Engineer: The target is (+)-lariciresinol reductase from Mesangiospermae.

Target sequence: MGDALEPGRITFDDKMVVRKAIGEANIPFTYVVANCFACYFLAGLCQLFQFLPARDSVVFLGDANQKAIFVDEDDIATYTIKTIDDPTTLNKTLHLRPPKNILSQKEVVQTWEKLIGKELQKSTLSKEDFLASMKEYGYEDQVGLGHYYNVCYEGCLANFEIGEDEEEASKLYPEVNYTTAEDYLKRYV

Starting minibinder: EELPPPVIVPPPSEYGNFHVIVVEPDVSPPDPEEDREAKERIAEKALELLEPSKRSVIIVIQDPSGNLKPVFSGKVSEELKEAFLELLRRIRRR

Predicted structure:
């Protein structure tokens, strides 16, 4: 079963194969690390199979303290296009880490609660129960569930430093007024 | 021996005006259709922003289902487009 492979590892392996092929072809490139799309990961309050923010209750994934990095899909496109004429990103990796959008699920939920003026009822899905439930889904769903696991229980998006040969988009392009997590969530109030 | 898959050598006229941008999302929802729709929206927005540009730009947005769907600016020649698609097909066969 696909869960015998580390969840999300297949996506990483495919990424490395693509990067190797482009480098070997001597193509001028930029890699844009886009992290978590706001339209489903942030809008759903980091919950499984939720694409709109809940108004009554929320399920915390573990202790809900692991940081994730959320990027509005329009900002992904904007930052991507900023790179095409910029020699500082040529043959480099650009990370999209808008500082106000580096948040834990708990912080996302607190932001939402302020916006709607109401506290949600909270429950917890343990790491063990999450992993056990994955076996009830088909392989393609298990890949996405593995991504949620790695982010929300292991914190893999925010637990490393950007390399010295890499750039961060909000610092490089301060003229881009990226959508904050709070402004994104206001759309749903 | 160095064994490249097909090497893309752009024509000299495109060499200084050619760029591949690979967008690498690190998290996809467990619903593949929602994931696909979000990526298509990003690609459409990027094309809108590229329209004033004279650059030959290929944008690849990686898909957790293994599909690699490039988006080409209108300045990318058919020859280069076909060569790049062939490169992507060889990657998937590995």
């Amino acid at each position: 079963m696909g869960d015998a492979l580390e969840p999300g590892r297949i996506t990483f392996d495919d990424k490395m194969v693509v990067r190797k092929a482009i480098g070997e072809a001597n193509i001028p490139f930029t890699y844009v690390v886009a992290n978590c799309f706001a339209c489903y990961f942030l809008a759903g309050l980091c919950q499984l199979f939720q694409f709109l923010p809940a108004r009554d209750s929320v399920v915390f994934l573990g202790d809900a303290n692991q940081k994730a990095i959320f990027v509005d899909e329009d900002d992904i496109a904007t930052y991507t296009i900023k790179t095409i004429d910029d020699p500082t990103t040529l043959n480099k990796t650009l990370h999209l880490r808008p500082p106000k959008n580096i948040l834990s699920q708990k912080e996302v939920v607190q932001t939402w609660e302020k916006l709607i003026g109401k506290e949600l009822q909270k429950s917890t899905l343990s790491k063990e129960d999450f992993l056990a439930s994955m076996k009830e889904y088909g392989y393609e769903d298990q890949v996405g569930l593995g991504h949620y696991y790695n982010v929300c229980y292991e914190g893999c998006l925010a637990n490393f430093e950007i390399g010295e040969d890499e750039e961060e988009a909000s610092k490089l392009y301060p003229e881009v007024n990226y959508t904050t997590a709070e402004d994104y969530l206001k759309r749903y109030v | 021996e160095e064994l490249p898959p097909p090497v893309i050598v752009p024509p000299p006229s495109e060499y200084g005006n050619f760029h591949v941008i690979v967008v690498e999302p690190d998290v996809s929802p467990p619903d593949p259709e929602e994931d696909r729709e979000a990526k298509e929206r990003i690609a459409e927005k990027a094309l809108e922003l590229l329209e004033p540009s004279k650059r030959s730009v290929i944008i690849v947005i990686q898909d957790p289902s293994g599909n690699l769907k490039p988006v080409f600016s209108g300045k990318v020649s058919e020859e280069l487009k076909e060569a790049f698609l062939e490169l992507l097909r060889r990657i998937r066969r590995r």

Analyst: All structures and binding changes here are computed predictions, not measurements.

Engineer: Does the binder's Asp31Asn variant bind more tightly than the starting template?

Analyst: No, predicted binding is essentially unchanged, so the template stays. Either loop residue rests against target Phe51, suggesting the charge is dispensable.

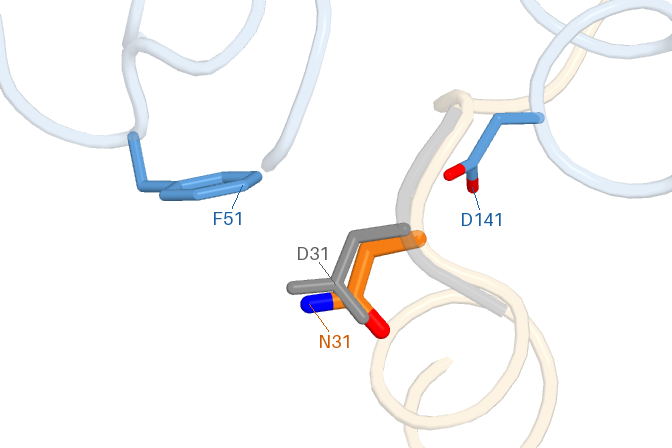
Asp31Asn near target Phe51 and Asp141, with the old side chain gray, the new one orange and target residues blue. In every panel, a dashed line is a polar contact in that particular model; a bond that most other predictions lack is treated as absent in the text.

Engineer: True or false: with Pro4Leu, the binder no longer binds as well as the template.

Analyst: False; it is predicted to bind better and becomes the template. Neither loop residue makes lasting target contact. Binder Ile8 gains a backbone hydrogen bond with target Ala25, so the effect may be indirect.

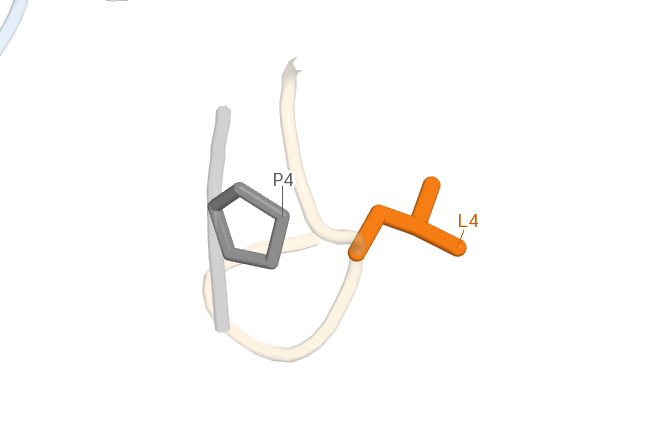
Pro4Leu, with the old binder overlaid on the new pose and no target residue close enough to draw.

Engineer: With Glu24Asp, does the binder become less sticky?

Analyst: Yes, less sticky in the prediction. This loop residue keeps its backbone bonds to target Val32 and Ala34, but its salt bridge moves from target Arg19 to Lys15. Aspartate may be too short to reach Arg19.

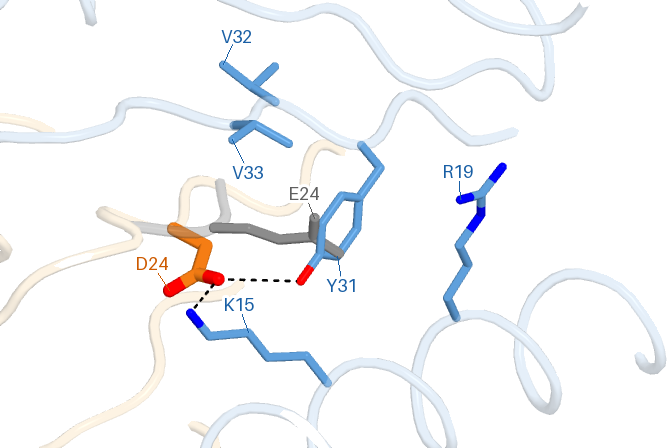
Glu24Asp with target Lys15, Arg19 and Tyr31.

Engineer: Does Ile42Thr tighten binding?

Analyst: No, modelled binding is about the same, and isoleucine stays. On the binder's first helix, threonine still touches target Phe37 and Ile76 but gives up Glu73 and Ala77, apparently at little cost.

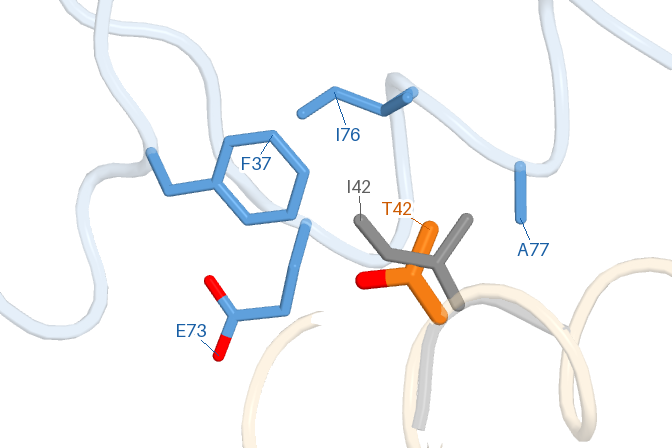
Ile42Thr with target Phe37, Glu73, Ile76 and Ala77.

Engineer: True or false: Val20Ile weakens binding.

Analyst: True, it is predicted to bind less well. This strand residue keeps its backbone pairing with target Pro28 and Thr30, and touches target Ile22 as well as Ile27. Binder Phe84 loses target Ile27, so the extra methyl may disturb a snug fit.

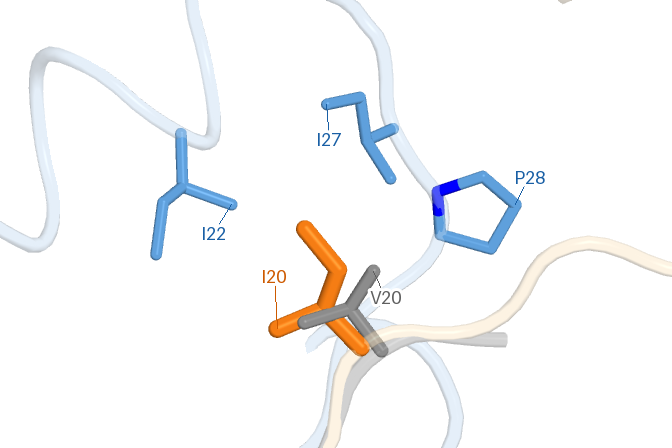
Val20Ile with target Ile22, Ile27 and Pro28.

Engineer: Is the binder less sticky with Asp26Arg?

Analyst: No, it is predicted to be about equally sticky, so the template stands. The loop's salt bridge to target Lys15 becomes an encounter between like charges, but the backbone bond to target Asn35 survives. New contact with target Val33 may compensate.

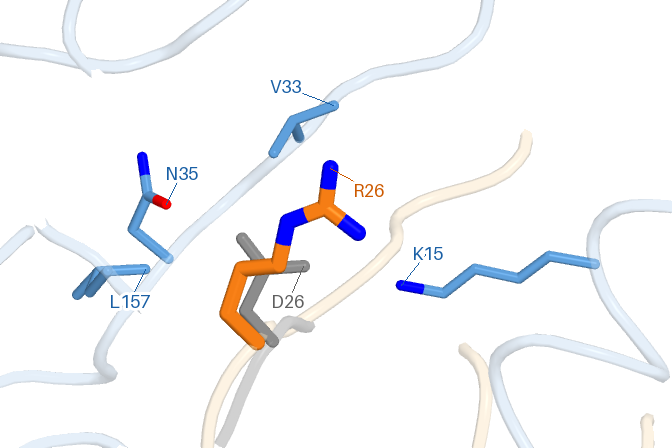
Asp26Arg with target Lys15, Val33, Asn35 and Leu157.

Engineer: Does the Glu24Met variant bind more tightly?

Analyst: No; computed binding is weaker. Methionine lies against target Lys15, Tyr31 and Val33 but cannot form the salt bridge to Arg19. Both replacements lose that bridge, suggesting this position needs length and negative charge together.

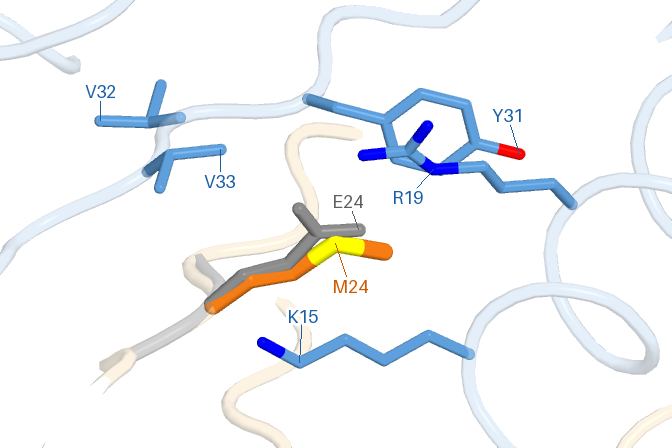
Glu24Met with target Lys15, Arg19, Tyr31 and Val33.

Engineer: True or false: Asp26Ser binds less well than the template.

Analyst: False; it is expected to bind about as well, and is not adopted. Serine loses target Lys15 and Leu157 but keeps the backbone bond to Asn35, so the acid seems optional. As in the Ile42Thr and Asp26Arg steps, binder Ile8 loses its bond to target Ala25 without evident cost, which makes that bond a doubtful explanation for Pro4Leu.

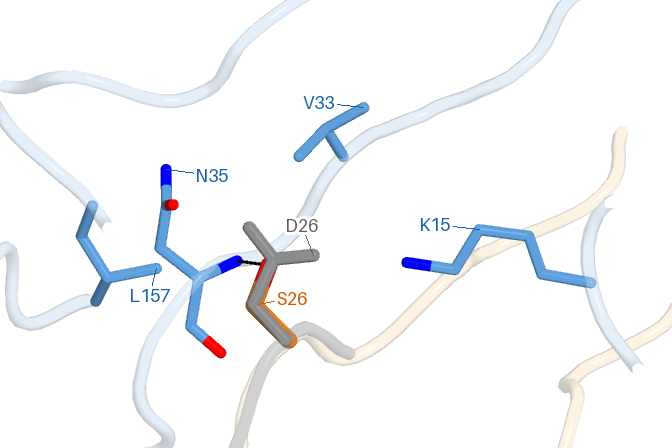
Asp26Ser with target Lys15, Asn35 and Leu157.

Engineer: Does Asp35Lys make the binder less sticky?

Analyst: Yes, far less sticky by prediction. On the first helix, aspartate only grazes target Tyr40, and lysine only brushes target Glu140. Those contacts don't explain so large a drop. Binder Asp26 lets go of target Asn35, so the charge reversal may shift the preceding loop.

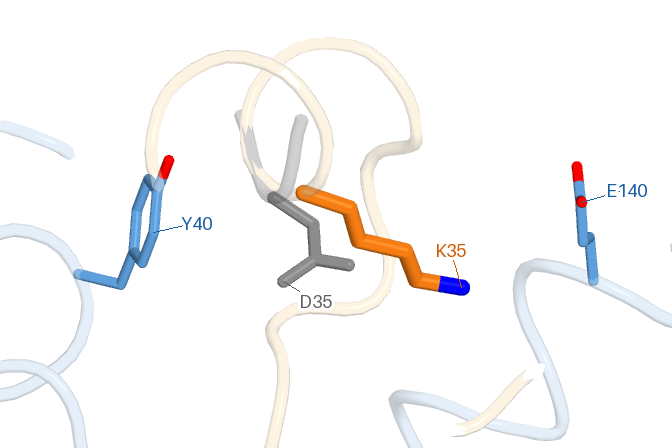
Asp35Lys with target Tyr40 and Glu140.

Engineer: Does Val27Pro + Val60Ile + Gln62Glu bind more tightly?

Analyst: No; predicted binding is far weaker. In the loop, proline gains target Phe41 and Val151 but loses Tyr148 and a hydrogen bond to Tyr40. On the second strand, binder Ile60 just reaches target Ile22, while Glu62 trades glutamine's packing against target Lys15 for a glancing contact with Thr11. No single mutation can be blamed.

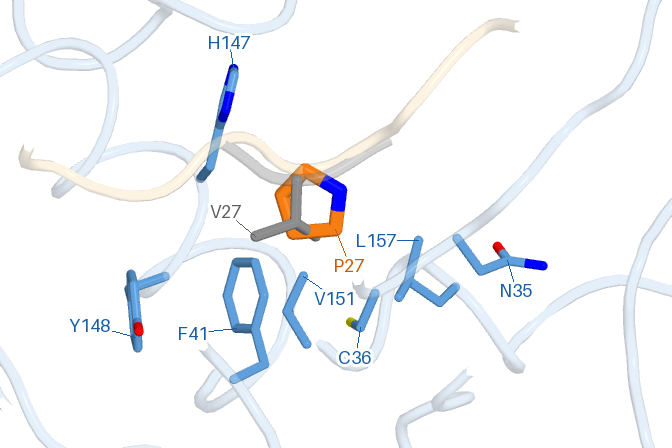
Val27Pro with target Cys36, Phe41, His147, Tyr148 and Val151.

Engineer: True or false: Phe18Leu + Asp26Leu + Val27Pro weakens binding.

Analyst: True, modelled binding falls. On the first strand, binder Leu18 keeps target Ile27 but loses Pro28. Binder Leu26 retains only the backbone bond to target Asn35, while Pro27 again exchanges target Tyr148 for neighbours including Phe41 and Val151. Their effects cannot be separated.

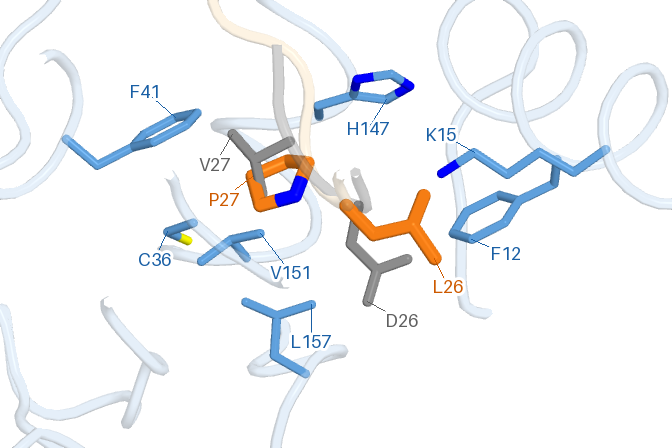
Val27Pro and Asp26Leu with target Lys15, Cys36, Phe41 and Leu157.

Engineer: With Val27His, is the binder less sticky?

Analyst: Yes, the prediction is less sticky. Histidine reaches target Asn35, Phe41, Val151 and Leu157 but loses His147, Tyr148 and the bond to Tyr40. A larger, polar ring may suit this mostly hydrophobic pocket poorly.

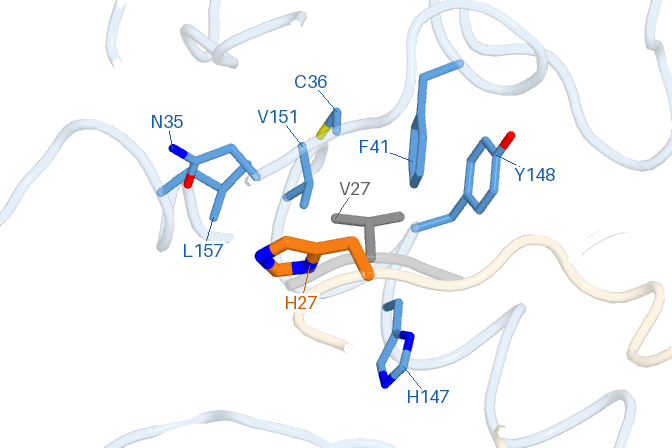
Val27His with target Phe41, His147, Tyr148, Val151 and Leu157.

Engineer: Does Phe18Glu give tighter binding?

Analyst: No; binding is predicted to weaken. Phenylalanine covers target Ile27 and Pro28, whereas glutamate scarcely reaches Pro28. A charged group is probably a poor match for this nonpolar patch.

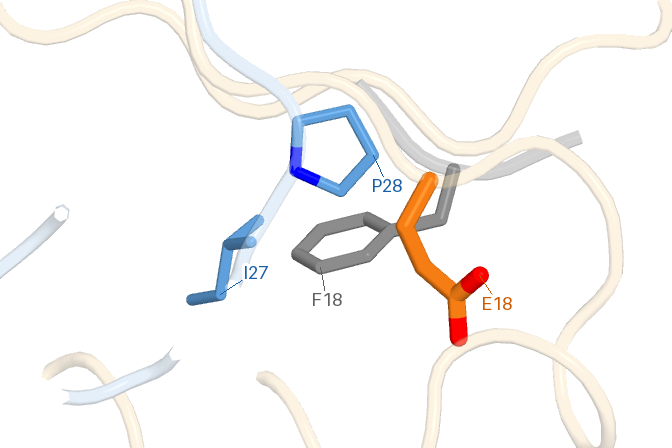
Phe18Glu with target Ile27 and Pro28.

Engineer: True or false: Val27Pro + Lys45Arg + Arg55Lys binds less well than the template.

Analyst: True, computed binding is weaker. Proline again loses target Tyr148 and Tyr40. Binder Arg45, on the first helix, still meets target Ala77. In a loop, binder Lys55 keeps the salt bridge to target Asp85 but lacks arginine's hydrogen bond to the target Ile84 backbone. Any of these mutations could contribute.

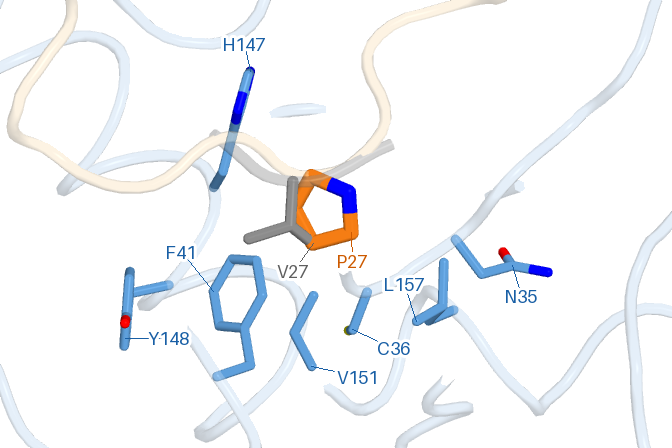
Val27Pro with target Cys36, Phe41, His147 and Tyr148.

Engineer: Does Ile21Asn reduce stickiness?

Analyst: Yes, predicted stickiness drops. This strand position still touches target Thr80 and adds hydrogen bonds to its backbone and to target Thr83, while binder Glu24 loses target Tyr31. The new bonds may not repay the cost of stripping water from an amide.

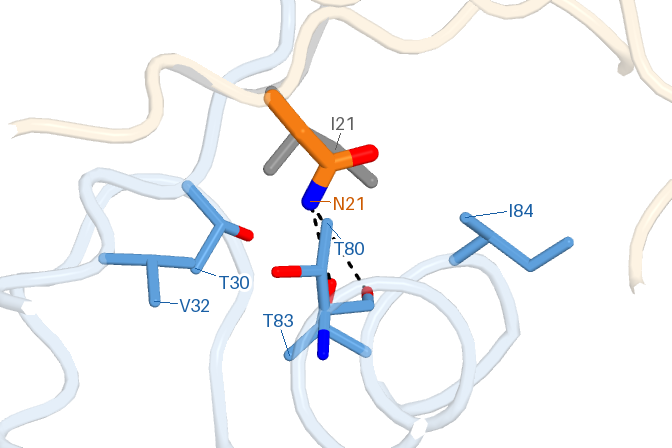
Ile21Asn with target Thr30, Val32, Thr80, Thr83 and Ile84.

Engineer: Does Ile8Phe + Val27Pro + Ser65Phe bind more tightly?

Analyst: Yes, it is predicted to bind more tightly, and all three loop mutations enter the template. Binder Phe8 keeps target Ile27 but loses Ala25. Binder Pro27 trades target His147 and Tyr148 for Asn35, Phe41, Val151 and Leu157, this time keeping the bond to Tyr40. Binder Phe65 lies against target Glu140 and Val143, where serine had no stable contact. That added surface may help, but no mutation is isolated.

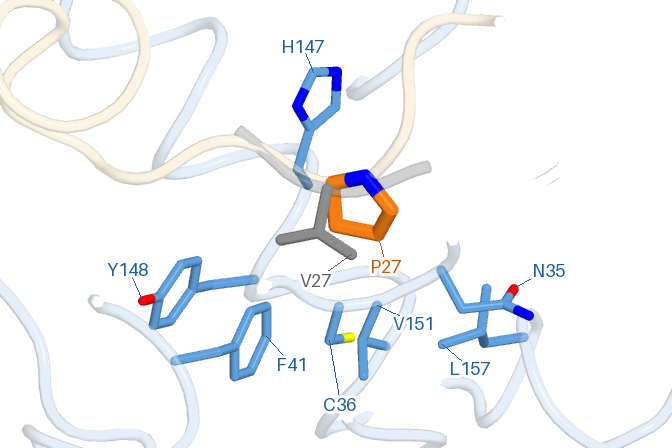
Val27Pro with target Asn35, Cys36, Phe41, Val151 and Leu157.

Engineer: True or false: with Ile42Leu, the binder no longer binds as well as this template.

Analyst: False; predicted binding improves, and the mutation is kept. Leucine retains target Phe37 and Ile76 and swaps Glu73 for Ala77. Since threonine was tolerated earlier, this looks like a better shape match at a forgiving site.

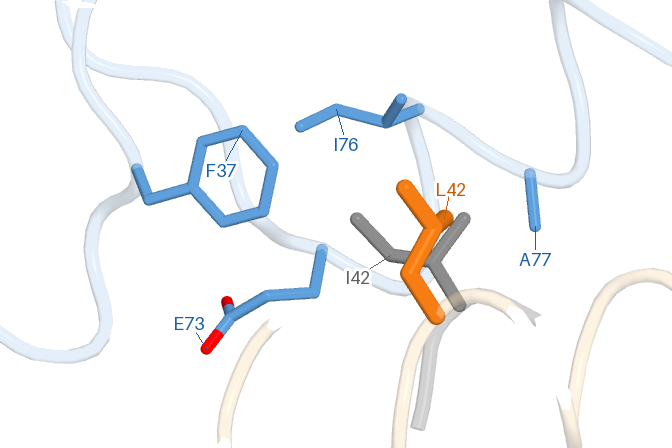
Ile42Leu with target Phe37, Glu73, Ile76 and Ala77.

Engineer: Which design is best overall?

Analyst: The one carrying Pro4Leu + Ile8Phe + Val27Pro + Ile42Leu + Ser65Phe. It has a confidently modelled interface and is predicted to bind far better than the start.

Final sequence: EELLPPVFVPPPSEYGNFHVIVVEPDPSPPDPEEDREAKERLAEKALELLEPSKRSVIIVIQDPFGNLKPVFSGKVSEELKEAFLELLRRIRRR

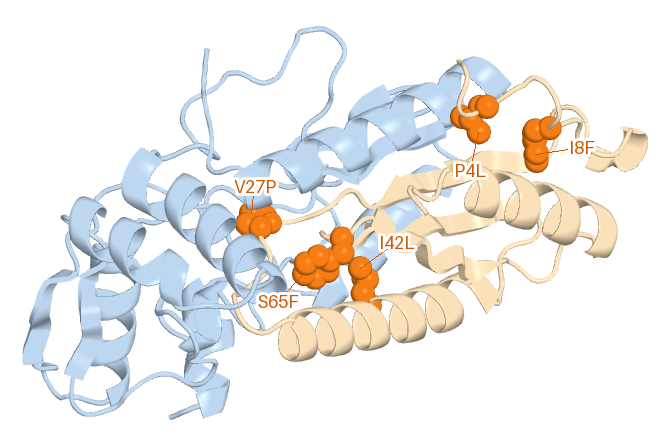
The final complex, with the target pale blue, the binder pale orange and side chains that differ from the start as orange spheres.

Engineer: What does this target want from a binder?

Analyst: The predictions favor a binder strand paired with the target backbone from Pro28 to Val32, carrying an aromatic Phe18, a compact Val20 and a nonpolar Ile21. Just beyond it, they favor a long acid, Glu24, that reaches target Arg19.

In the binder's following loop, valine suits position 27, and proline is favored only alongside Phe8 and Phe65 among the combinations tried. Positions 26 and 31 tolerate losing their charge. On the helix, leucine at 42 is preferred against target Phe37, Ile76 and Ala77. Binder Leu4 helps for unclear reasons.

The predictions argue against extra bulk at binder position 20, a shorter or uncharged residue at 24, glutamate at 18, asparagine at 21, histidine at 27 and especially lysine at 35, even though that position hardly meets the target.